# Mutating a nanobody against a death-on-curing toxin

The target is a death-on-curing family toxin from a Demequina type II toxin-antitoxin system.

Target sequence: MDSYAGASRSVSVRLAPQHALRANEYLLGRSALLINQHGLESALERPFATFEGVPLHPTLISQAAALLEALCQNHPFDDGNKRTAWMLTLAFLRLNGSPLDAIDNDQAAEFVEGVVEHRYTPDEIAAWLSERSSPTQWR

Starting nanobody, numbered sequentially along the chain: QVQLVESGGGLVQAGDSLRLSCAASGRTSDIKYMGWFRQAPGKERERVASIRTRDGKTDYADSVKGRFTISRDNAKRTLYLQMNTLKPEDTAVYYCAALTLYDETYWGQGTQVTVSS

However plausible, the structures and binding effects described here are predictions, not measurements.

## Y33->V

What happens when the binder's CDR1 takes Y33->V? The mutation is computed to be unfavorable against the starting design. Y33 hydrogen-bonds to target D101 and rests against target S133, S134 and W138, while the valine candidate has no reliable placement. Valine may be too short to cover this surface.

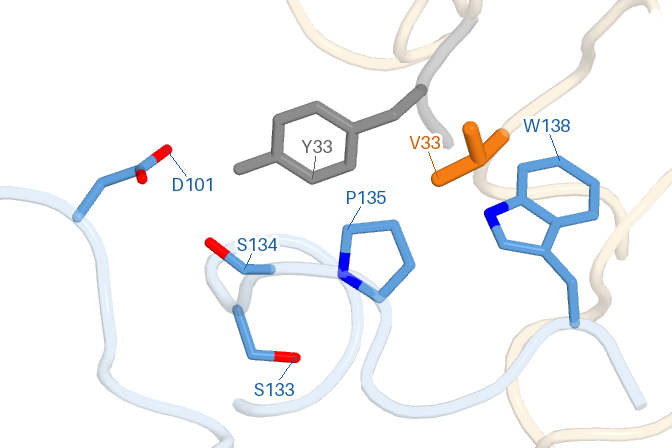
Y33->V near target D101, S133 and W138, with the old side chain gray, the new one orange and target residues blue. Dashes in these pictures mark polar contacts in a single prediction; the discussion ignores those that don't recur across predictions.

## L101->M

How does the conservative L101->M fare in CDR3? It is computed to be unfavorable. Binder L101 lies against target E131 and hydrogen-bonds through its backbone to target S130. With methionine the pose is uncertain, so leucine's branched shape may help seat that backbone.

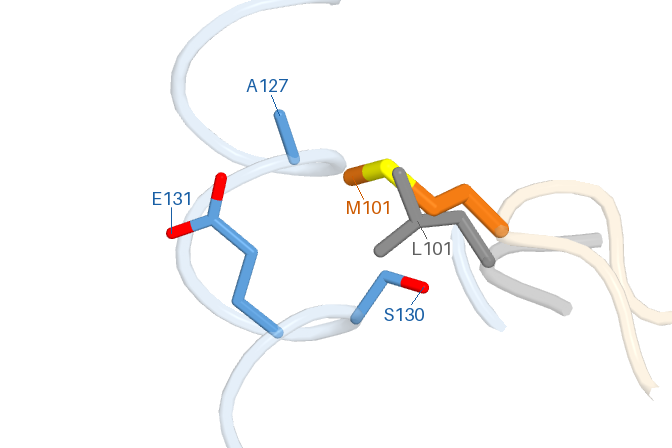
L101->M beside target A127, S130 and E131.

## R54->T

What does R54->T do in CDR2? The computed effect is unfavorable. Binder R54 sits near target R132, so removing its charge might have eased repulsion, yet the candidate finds no dependable pose. The contacts do not explain this.

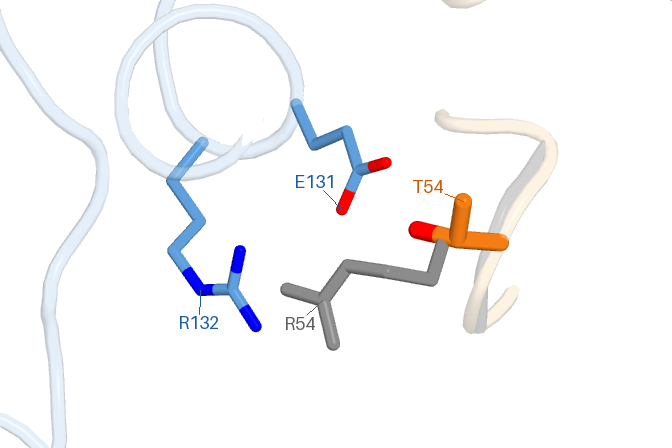
R54->T, overlaid on the earlier pose, near target E131 and R132.

## K32->G

What if K32->G removes a CDR1 side chain? This is computed to be strongly unfavorable. K32 hydrogen-bonds to target S130 and to the backbone of target S130 and S133. Glycine has no amine to extend toward them, which probably explains the unsettled pose.

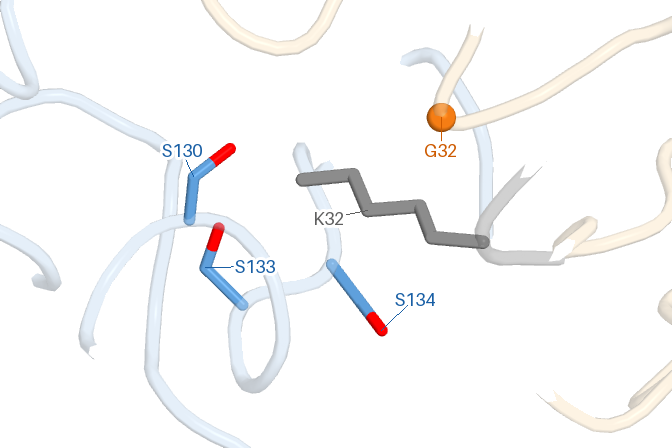
K32->G beside target S130, S133 and S134.

## G35->S

And if G35->S adds a small side chain to CDR1? The candidate is computed to be highly unfavorable. G35 only grazes target W138, and serine leaves the placement uncertain. Glycine may matter for the room it gives that ring.

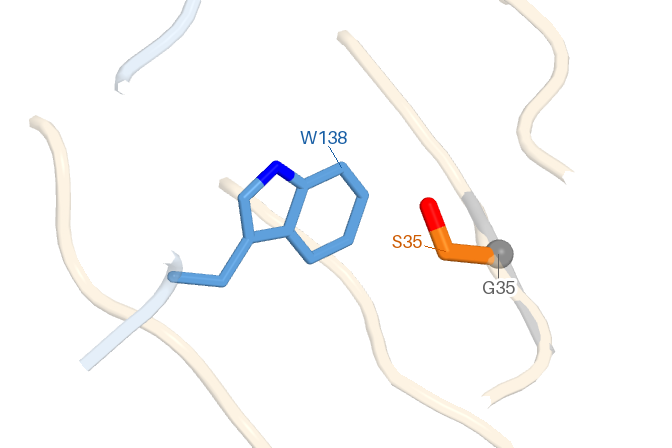
G35->S, overlaid on the earlier pose, beside target W138.

## D103->F

How does D103->F affect CDR3? Its computed effect is strongly unfavorable. D103 brushes target I61, a plausible partner for a hydrophobic ring, but phenylalanine yields no clear binding mode. It may be too bulky for the site.

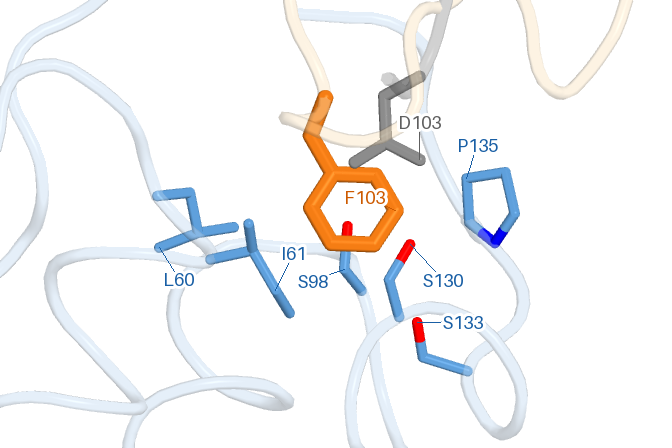
D103->F among target I61, S98, S133 and P135.

## R52->L

What follows from R52->L in CDR2? It is computed to be very unfavorable. Binder R52 leans on target D101 and forms a salt bridge with it. Leucine cannot pair with that charge, and its uncertain placement suggests that the bridge supports the starting pose.

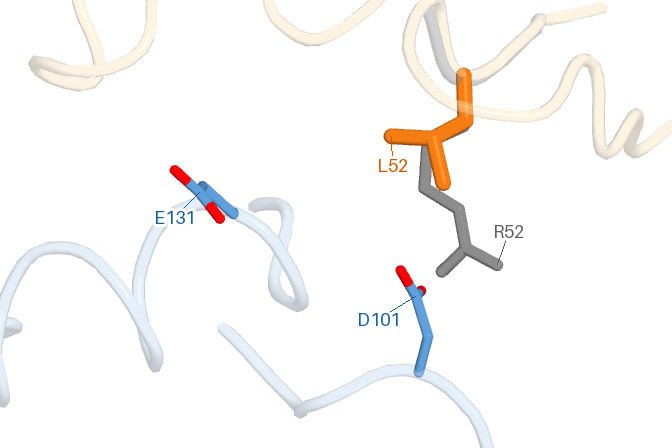
R52->L, overlaid on the earlier pose, near target D101 and E131.

## E104->L and T105->N

What about E104->L with T105->N in CDR3? Together they are computed to be strongly unfavorable. E104 has no lasting target contact, whereas T105 sits against target W138. Disturbing that fit could explain the ill-defined pose, but the mutations cannot be judged separately.

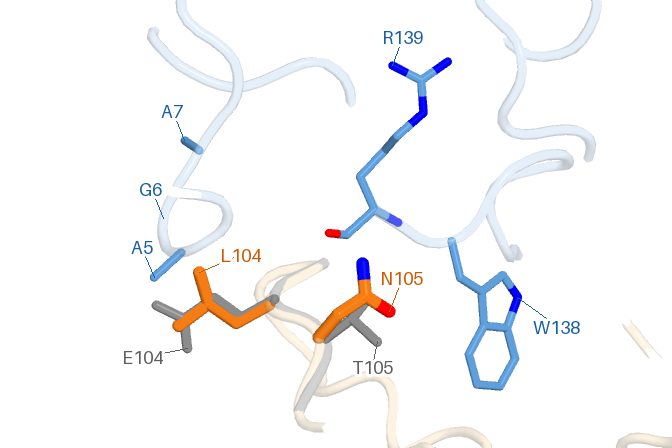
E104->L and T105->N, overlaid on the earlier pose, with target A5, A7, W138 and R139.

## K32->T and L99->H

How do K32->T in CDR1 and L99->H in CDR3 combine? The pair is computed to be highly unfavorable, with no reliable pose. Threonine probably cannot reach lysine's partners, target S130 and S133. Histidine brings polarity where leucine meets target S134, P135 and W138. Either could be responsible.

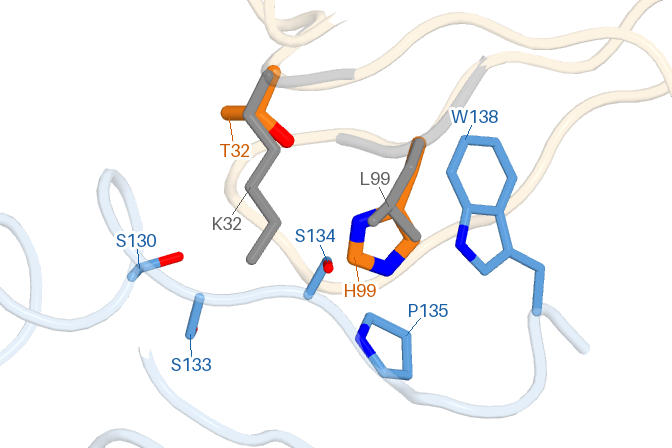
K32->T and L99->H, overlaid on the earlier pose, near target S130, S133, P135 and W138.

## D103->N and Y106->I

What comes of D103->N with Y106->I in CDR3? This candidate is computed to be strongly favorable and replaces the start as the best design so far. Where aspartate only brushed target I61, N103 nestles against target I61 and P135 and hydrogen-bonds to target S98 and S133. A neutral amide, able to both donate and accept, plausibly suits this partly nonpolar site. Binder position 106 has no steady contact before or after, though neither mutation is tested alone.

The pose also shifts. Binder F37 now meets target Q137, while binder R47 lies against target W138 and binder T105 hydrogen-bonds to it. Binder Y33 leaves target S134, binder R52 loses its salt bridge, and binder R54 moves clear of target R132.

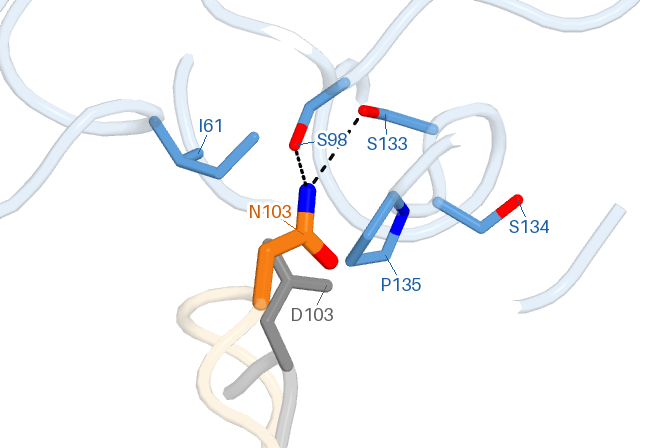
D103->N among target I61, S98, S133 and P135.

## Y102->G

What does Y102->G do to this CDR3? It is computed to be highly favorable and is carried forward. Tyrosine rested on target T59, whereas glycine makes a backbone-to-backbone hydrogen bond with target I61. Losing the ring may let the loop approach more closely, although binder L99 gives up contact with target S134.

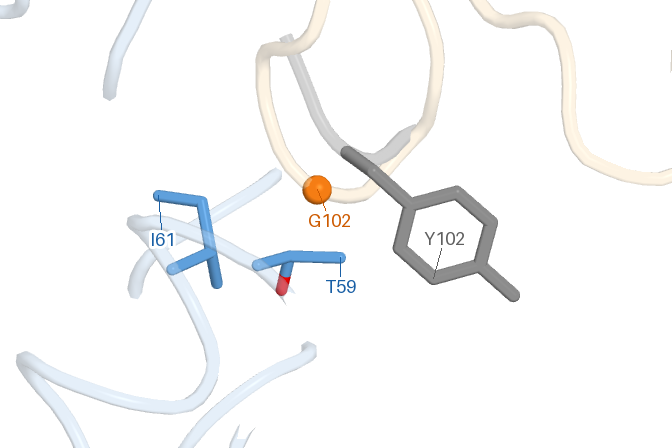
Y102->G beside target T59 and I61.

## K32->R, G35->Q and T105->V

How do K32->R and G35->Q in CDR1 fare with T105->V in CDR3? Against the best design so far, they are computed to be strongly unfavorable, leaving no clear pose. Arginine changes the geometry offered to target S130 and S133, glutamine may crowd target W138, and valine lacks threonine's hydroxyl for bonding to that residue. Their individual costs are unknown.

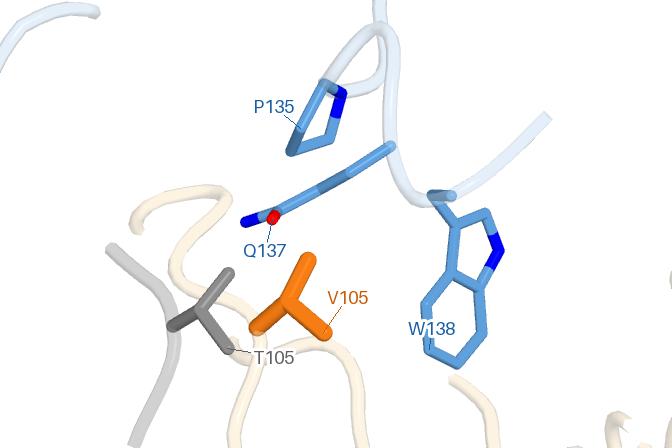
T105->V near target P135, Q137 and W138.

## R54->Q

What effect does R54->Q have in CDR2? It is computed to be roughly neutral and is not kept. By now R54 only skims target E131, and glutamine makes no steady contact, so little seems to be at stake in this pose.

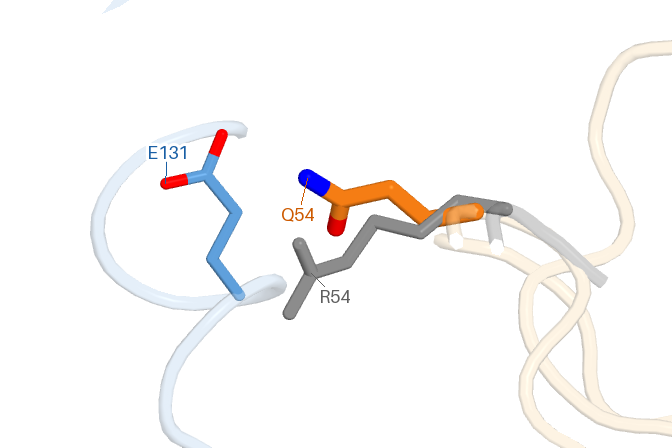
R54->Q near target E131.

## N103->W

What happens with N103->W in CDR3? The computed result is very unfavorable, and the pose becomes uncertain. Tryptophan probably cannot fit against target I61 and P135 while reproducing the amide's bonds to target S98 and S133. This echoes phenylalanine at the same position.

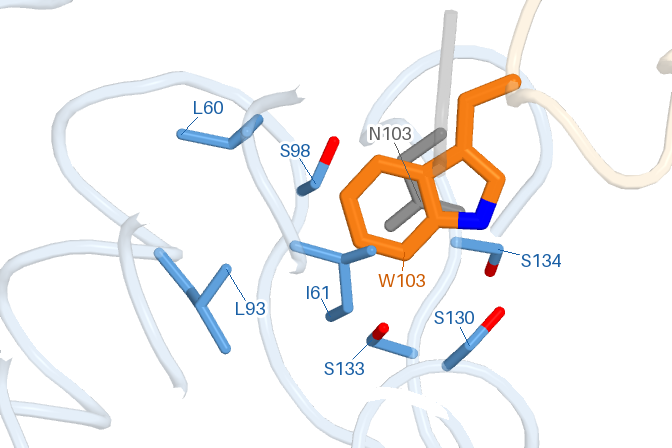
N103->W among target I61, L93, S98 and S133.

## I31->T, Y33->M and I106->Y

Where do I31->T and Y33->M in CDR1 lead when joined by I106->Y in CDR3? The combination is computed to be favorable and becomes the best design so far. M33 keeps tyrosine's contact with target W138, and its long, flexible side chain may suit the ring. Binder positions 31 and 106 have no steady contacts either way, so the contacts do not reveal the source of the gain.

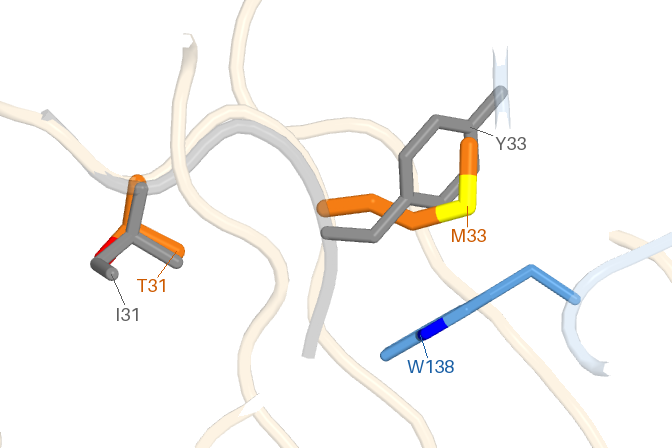
I31->T and Y33->M, shown with target W138.

## A97->I, L99->F and Y106->R

What if CDR3 takes A97->I, L99->F and Y106->R? The set is computed to be highly unfavorable, with no dependable placement. A97 and L99 already touch target W138, and L99 also meets target P135, so larger residues may overfill the space. Y106 has no steady contact, but the new charge could also contribute.

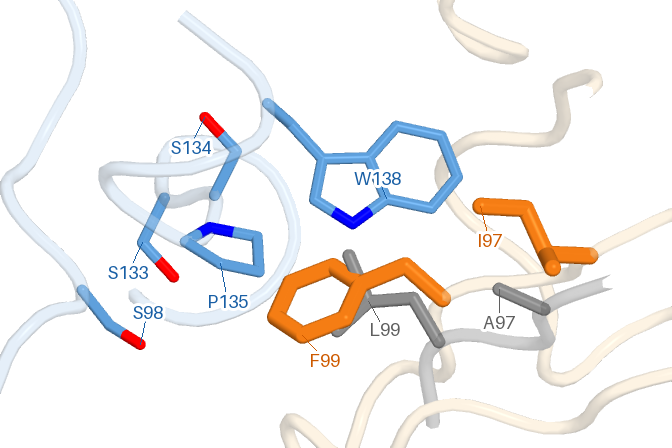
A97->I and L99->F near target S134, P135 and W138.

## G102->Y

How does the CDR3 reversal G102->Y fare? It is computed to be strongly unfavorable. Tyrosine regains contact with target T59, and binder E104 gains a salt bridge to target R9, whereas glycine here only grazes target T59, L60 and I61. The contacts alone do not explain this, and glycine's advantage may lie in backbone freedom.

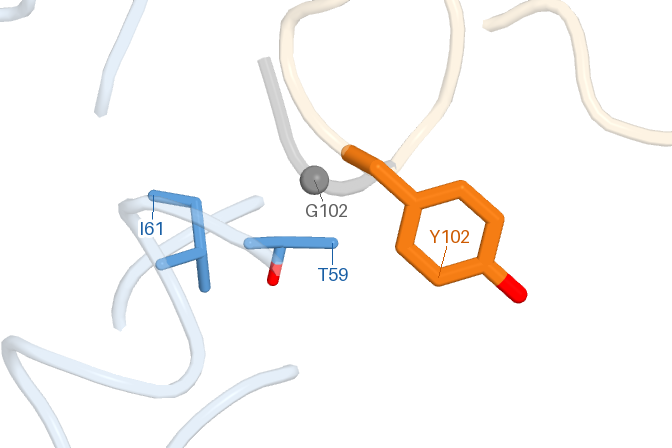
G102->Y beside target T59 and I61.

## What this target wants from a binder

The best design overall carries I31->T, Y33->M, Y102->G and D103->N. It is computed to be strongly favorable relative to the start, with a confidently predicted interface.

Final sequence: QVQLVESGGGLVQAGDSLRLSCAASGRTSDTKMMGWFRQAPGKERERVASIRTRDGKTDYADSVKGRFTISRDNAKRTLYLQMNTLKPEDTAVYYCAALTLGNETYWGQGTQVTVSS

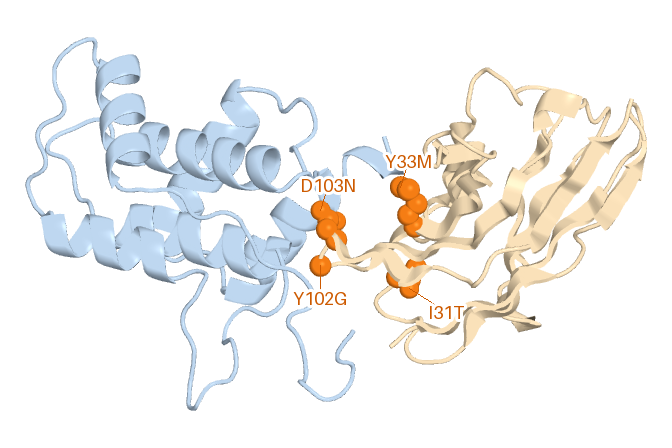
The final complex, with the target pale blue, the binder pale orange and side chains that differ from the start as orange spheres.

The predictions favor a close fit around target W138, built from binder M33, F37, R47, S50, A97, L99 and T105, with G35 apparently leaving room. They also favor precise hydrogen bonding: binder K32 reaching target S130 and S133, the backbone of binder L101 meeting target S130, and the small amide of binder N103 engaging target S98 and S133. At binder position 102, glycine is preferred to tyrosine.

They argue against aromatic rings at binder position 103, removing the lysine side chain at 32, valine at 33 and even a small side chain at 35. Less certainly, because those mutations come in groups, they discourage added bulk at binder positions 97 and 99 or replacing T105.